Engineer: The target is a DUF3127 domain-containing protein.

Target sequence: MEIKGRVVANLGVQKGRSKAGNEWSKATVVVEYGDQYPKKIALDNMKNADSFGALEVGTEGTFHIEVESREFNGRWYTSVNCWKWETTQQAPAQPVQQPVYQQTQAPKDDMGDPLPF

Starting nanobody: QVQLVESGGGLVQAGGSLRLSCAVSGRTSNIAFMGWFRQAPGKEREFVAGIDVDWDVTYVADSAKGRFTISRDNAKNSVYLQMDSLKPEDTALYYCAAAKWPNYDDMDDPDEFQYWGQGTQVTVSS

Analyst: The structures and binding effects are all computed rather than measured, so they may be mistaken.

Engineer: Numbering sequentially along each chain, the first trial changes the binder with D54Y in CDR2 and Y104K and M107L in CDR3. What happens?

Analyst: It scores far below the starting design, which remains the running best. Originally, binder D54 forms a salt bridge with target R70, Y104 rests against target W24 and M46, and M107 meets target N22. The variant cannot be placed reliably on the target, so its contacts are unknown. Losing the charge pair or putting lysine against a nonpolar patch could each be costly.

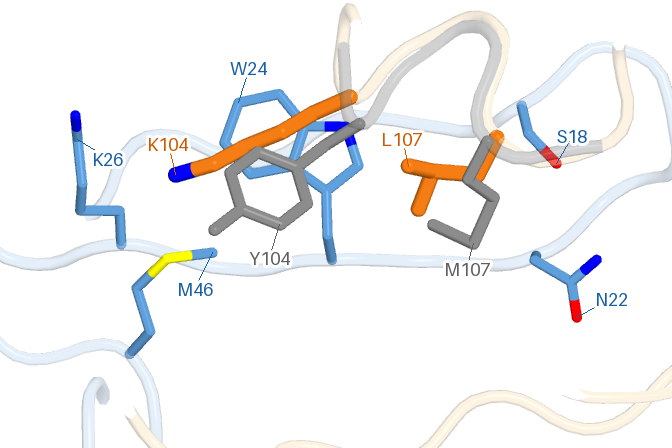
Y104K and M107L are overlaid on the earlier pose near target N22, W24 and M46, with old side chains gray, new ones orange and target residues blue. Here and below, any dashes link polar atoms that lie close in one sampled model; the text goes by what most predictions agree on, which may be fewer bonds.

Engineer: What about Y59T alone, in CDR2?

Analyst: That swap is predicted to be very damaging, so tyrosine stays. Binder Y59 lies against target N22 and W24, and with threonine no dependable binding arrangement emerges. A short, branched side chain probably cannot cover the surface that the ring reaches.

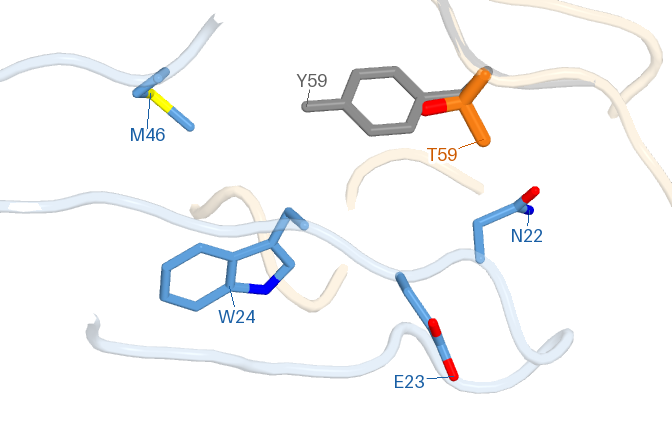
Y59T is superimposed on the earlier pose beside target N22 and W24.

Engineer: How do I31T in CDR1, W55Y in CDR2 and W101Y in CDR3 fare together?

Analyst: The calculation favors them, and all three enter the running best. Binder W55 spreads across target D44 through K47 and N81 through W83. The smaller Y55 sits against target D44, M46, S79 and N81 and adds a hydrogen bond to D44, suggesting that a ring with a polar tip suits this site.

Binder Y101 keeps the contacts with target F72 and Y77 but gives up R70, while position 31 only grazes R70 before and after. Elsewhere, binder S29 gains a backbone hydrogen bond to target R70, and binder D54 now touches target E68 and hydrogen-bonds to S79. No single swap can be given the credit.

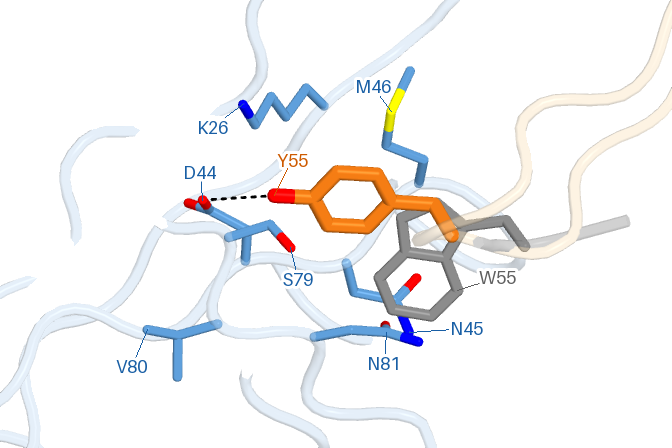
W55Y is shown among target D44, M46, S79 and N81.

Engineer: The next trial has T28V in CDR1, along with D54L and Y104R. What is the prediction?

Analyst: A strongly negative effect, so none is kept. Binder T28 only brushes target R70, but D54 pairs with that arginine and hydrogen-bonds to target S79, which a leucine side chain cannot do. Arginine at binder 104 also replaces the ring lying on target W24 and M46 with a charge. These are plausible costs, though the variant's placement is too uncertain to show them.

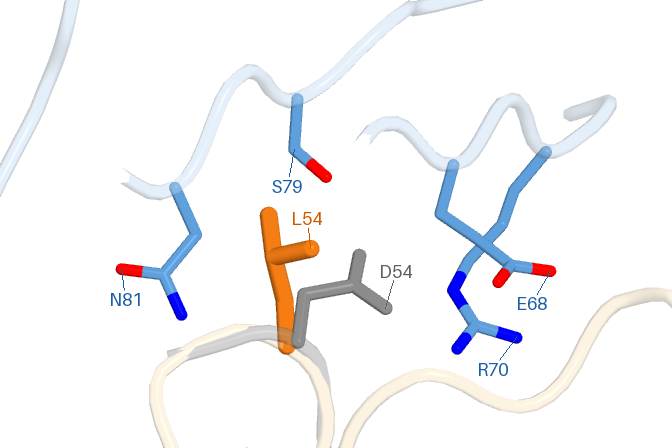
D54L is laid onto the earlier pose near target E68, R70, S79 and N81.

Engineer: And D108Q by itself, in CDR3?

Analyst: It is heavily disfavored and is dropped. Binder D108 sits against target A20 and hydrogen-bonds to its backbone and to target S18. With glutamine there is no trustworthy model of the complex. Glutamine can form hydrogen bonds, but it is longer and neutral, so this target loop may need the reach or charge of aspartate.

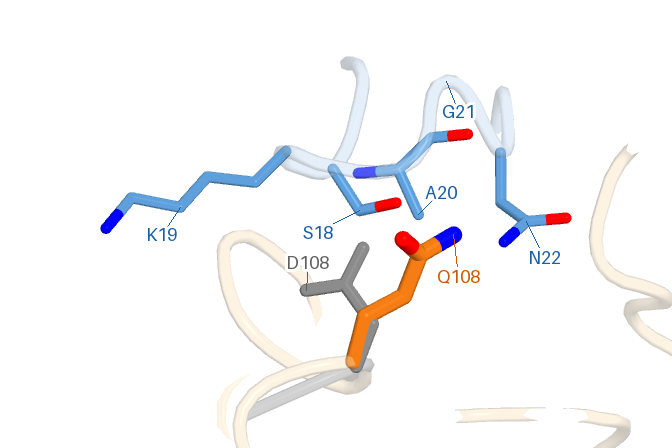
D108Q is overlaid on the earlier pose beside target S18 through N22.

Engineer: What comes of D54Q and D56N in CDR2, combined with Y104D?

Analyst: They score far below the running best, which stands. The amides remove the charges that pair binder D54 with target R70 and binder D56 with target K47. Aspartate at binder 104 also offers little surface to target W24 and M46. Any of these might matter, and the variant has no clear position from which to read new contacts.

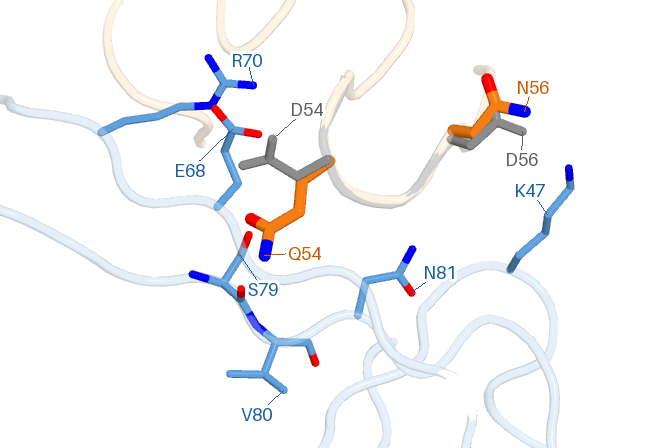
D54Q and D56N are superimposed on the earlier pose near target K47, E68, R70 and S79.

Engineer: How does the CDR2 swap V57D do?

Analyst: The predicted effect is sharply negative, and valine is retained. Binder V57 nestles against target M46 and K47, whereas the aspartate variant has no reliable fit. A nearby lysine might seem to invite an acid, but much of its side chain is hydrocarbon. Together with methionine, it probably offers a surface better suited to valine.

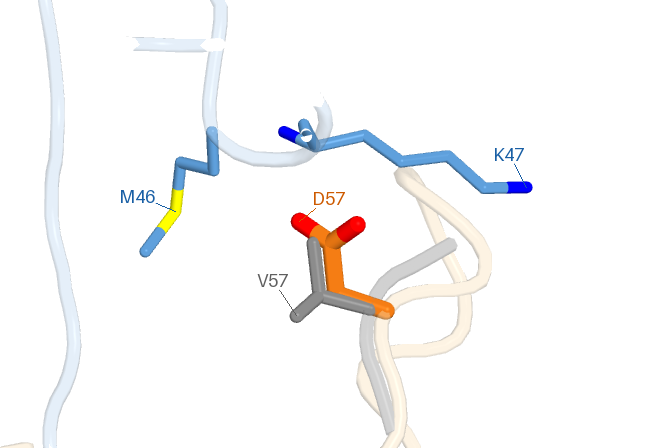
V57D is laid onto the earlier pose next to target M46 and K47.

Engineer: Suppose S29F in CDR1 comes with Y104K and D108E?

Analyst: The calculation strongly disfavors that set, so nothing carries forward. Binder S29 bonds to target R70 through its backbone, Y104 covers target W24 and M46, and D108 holds target S18 and A20. The new contacts cannot be determined. Glutamate keeps the charge and may be too long, but the other swaps could equally explain the result.

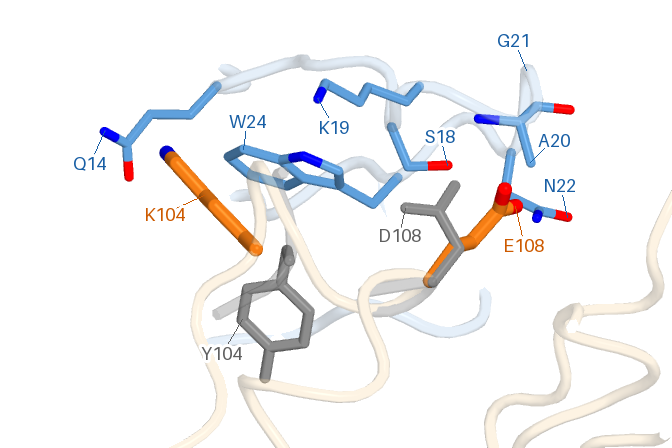
D108E and Y104K are overlaid on the earlier pose near target S18, A20, N22 and W24.

Engineer: What about V53L in CDR2 with K100P in CDR3?

Analyst: The pair is predicted to be advantageous and joins the running best. Binder position 53 skims target R70 with either residue, and P100 touches target F72 as the lysine does. The binder shifts, bringing its M107 against target S18, while its D54 and D105 lose close packing with target E68 and W24, respectively. Proline might stiffen CDR3 in a useful shape, but the contacts do not clearly explain the gain.

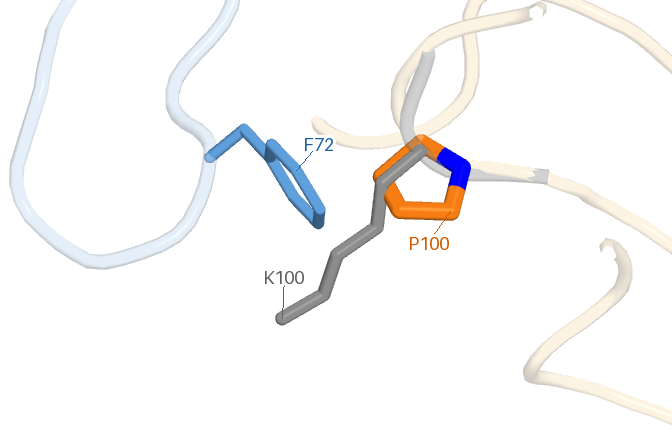
K100P is shown beside target F72, with the old binder laid onto the new pose.

Engineer: Next are L53Y and Y59N in CDR2, plus P102L in CDR3. How do they compare?

Analyst: They score far below the running best and are discarded. Binder Y59 lies on target N22 and W24, but N59 merely grazes target E23. Binder position 53 still hardly reaches target R70, and position 102 has no persistent contact either way. The binder moves, and its P100 leaves target F72. Losing the ring at 59 is a likely contributor, given Y59T.

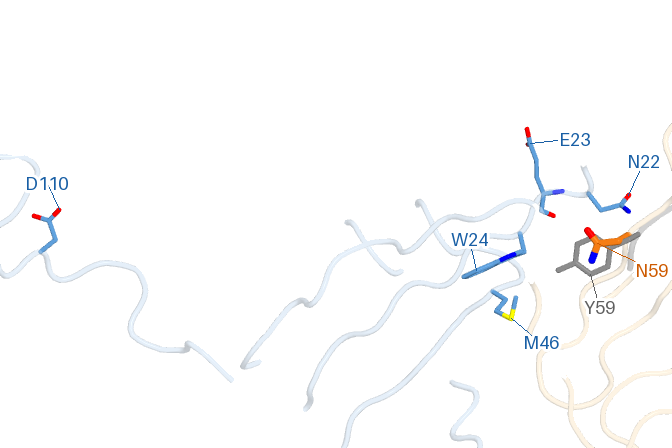
Y59N is shown with target N22, E23 and W24.

Engineer: What if L53W is paired with M107F?

Analyst: That is predicted to be highly damaging, so neither stays. Binder L53 makes only glancing contact with target R70, while M107 fits against target S18, N22 and W24. The variant's arrangement is unresolved. A rigid ring may fit less well than flexible methionine, or tryptophan may crowd CDR2.

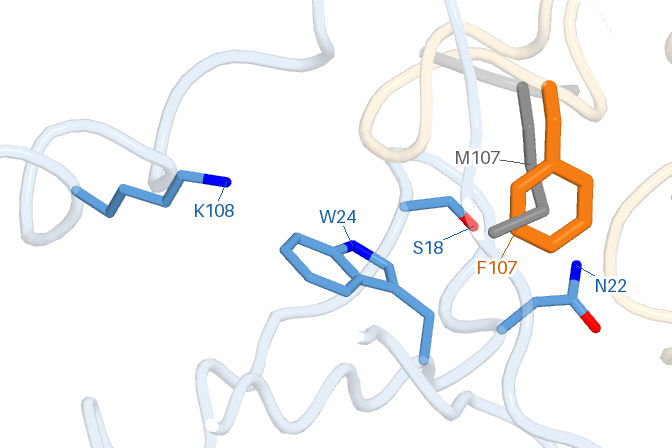
M107F appears beside target S18, N22 and W24.

Engineer: How about L53I, D54N and D56Y, all in CDR2?

Analyst: The calculation disfavors them by a wide margin, and the running best is unchanged. Binder I53 now rests on target R70. Binder N54 keeps the backbone hydrogen bond to target N81, but has a hydrogen bond to R70 in place of the salt bridge. Binder Y56 trades the salt bridge with target K47 for packing and a hydrogen bond with E66.

Elsewhere, binder R27 gains a salt bridge to target E71, while binder M107 loses target W24 and binder D108 loses a hydrogen bond to target N22. The losses apparently outweigh the gains, and neutralizing binder 54 is one possible cause.

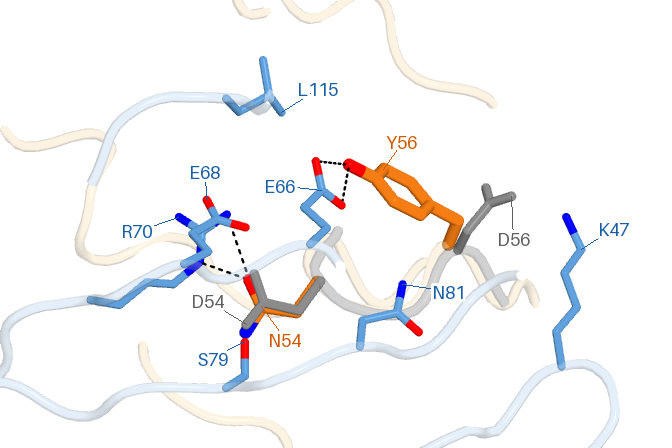
D54N and D56Y are shown with target K47, E66, R70 and N81.

Engineer: What does D108M do alone?

Analyst: Its predicted effect is strongly negative, so aspartate remains. Methionine cannot reproduce the hydrogen bonds from binder D108 to target S18, N22 and the A20 backbone, and no convincing complex emerges. Together with D108Q, this suggests that the site needs a short, charged hydrogen-bond acceptor.

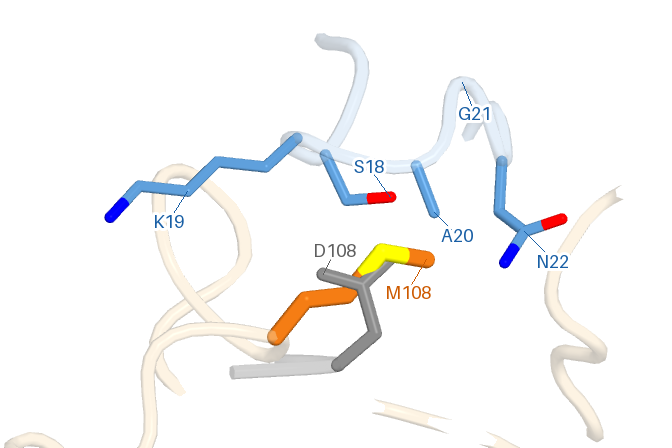
D108M is shown beside target S18, A20 and N22.

Engineer: And V57T together with D108T?

Analyst: That trial scores far below the running best and is set aside, with no dependable view of its contacts. At binder 57, threonine keeps valine's shape but brings a hydroxyl to the contact with target M46 and K47. At binder 108, it removes the carboxylate that engages target S18, A20 and N22. The single swaps at 108 make that loss a reasonable suspect, although both changes could contribute.

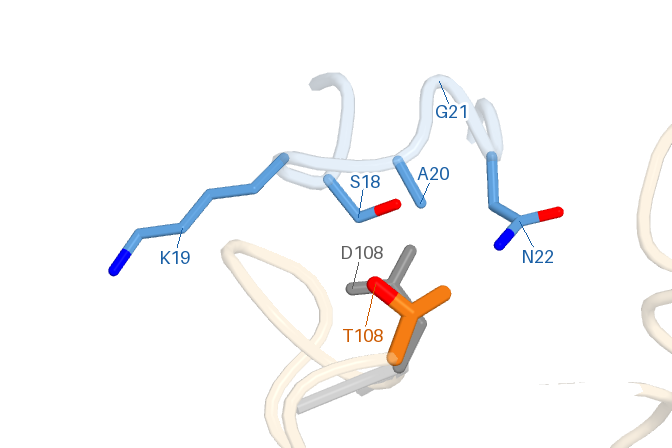
D108T is superimposed on the earlier pose near target S18, A20 and N22.

Engineer: What is the outcome for D56W alone?

Analyst: The predicted effect is positive, and this becomes the running best. Binder position 56 gives up its salt bridge with target K47 and lays the new indole against target E66 and W83. As the binder shifts, its R27 gains a salt bridge with target E71 and its M107 leaves target S18. Broad aromatic contact may be worth more here than the charge pair. It also suggests that losing this salt bridge need not explain the earlier trials containing D56N or D56Y.

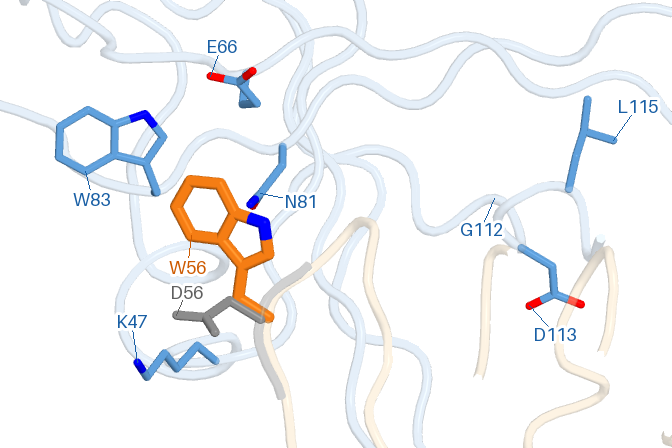
D56W is shown with target K47, E66 and W83.

Engineer: How does T31I, restoring the original CDR1 residue, do with D54I?

Analyst: The pair is disfavored and is not adopted. Binder position 31 makes a backbone hydrogen bond to target R70 with either side chain. Binder I54 still touches target R70 and keeps its backbone bond to N81, but loses the salt bridge and the S79 contact. Binder Y55 and Y101 also lose contact with target S79 and Y77, respectively. Aspartate at 54 seems worth keeping despite the like charge of nearby target E68, though its effect is not isolated.

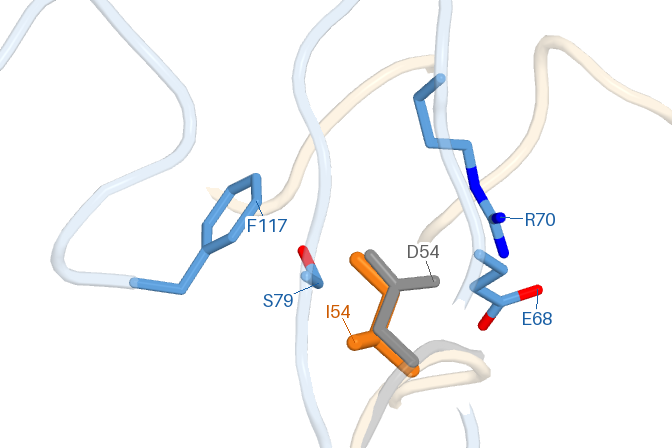
D54I is shown among target E68, R70 and S79.

Engineer: What about Y104F in CDR3?

Analyst: It scores below the running best, so tyrosine stays. Both rings lie against target W24 and M46, but the variant loses the salt bridge between binder R27 and target E71. The local contacts do not explain why the hydroxyl matters, and it may influence how the binder sits.

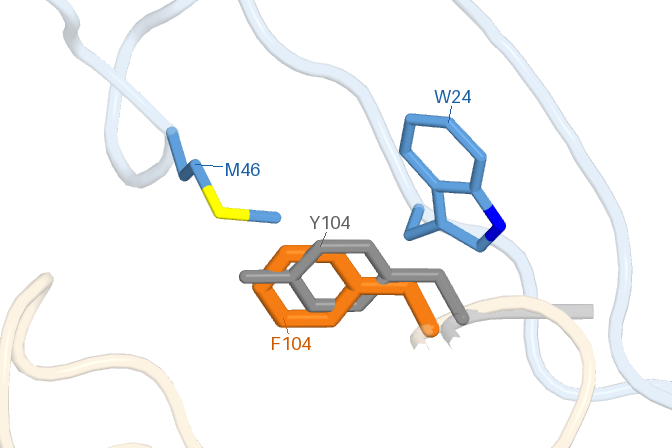
Y104F appears against target W24 and M46.

Engineer: Which design is best overall?

Analyst: The one carrying I31T, V53L, W55Y, D56W, K100P and W101Y. It scores far above the start, and its interface is predicted with confidence.

Final sequence: QVQLVESGGGLVQAGGSLRLSCAVSGRTSNTAFMGWFRQAPGKEREFVAGIDLDYWVTYVADSAKGRFTISRDNAKNSVYLQMDSLKPEDTALYYCAAAPYPNYDDMDDPDEFQYWGQGTQVTVSS

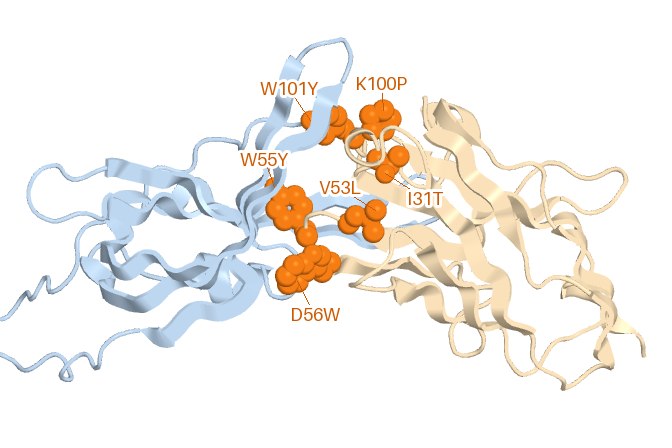
The whole final complex shows the target in pale blue and the binder in pale orange, with side chains that differ from the start as orange spheres.

Engineer: What does this target want from a binder?

Analyst: The predictions favor aromatic contacts alongside well-placed aspartates. Single swaps support binder W56 against target E66 and W83, nonpolar V57 against target M46 and K47, Y59 and Y104 around target W24, and D108 bonding to target S18, A20 and N22.

With less certainty, combined swaps support binder D54 opposite target R70, Y55 bonding to target D44, P100 and Y101 against target F72, and flexible M107 beside target N22 and W24.

The predictions argue against shrinking binder Y59, putting an acid at 57, replacing D108 or removing even the hydroxyl of Y104. Every combination that neutralizes binder D54 is also disfavored, so its charge is best preserved.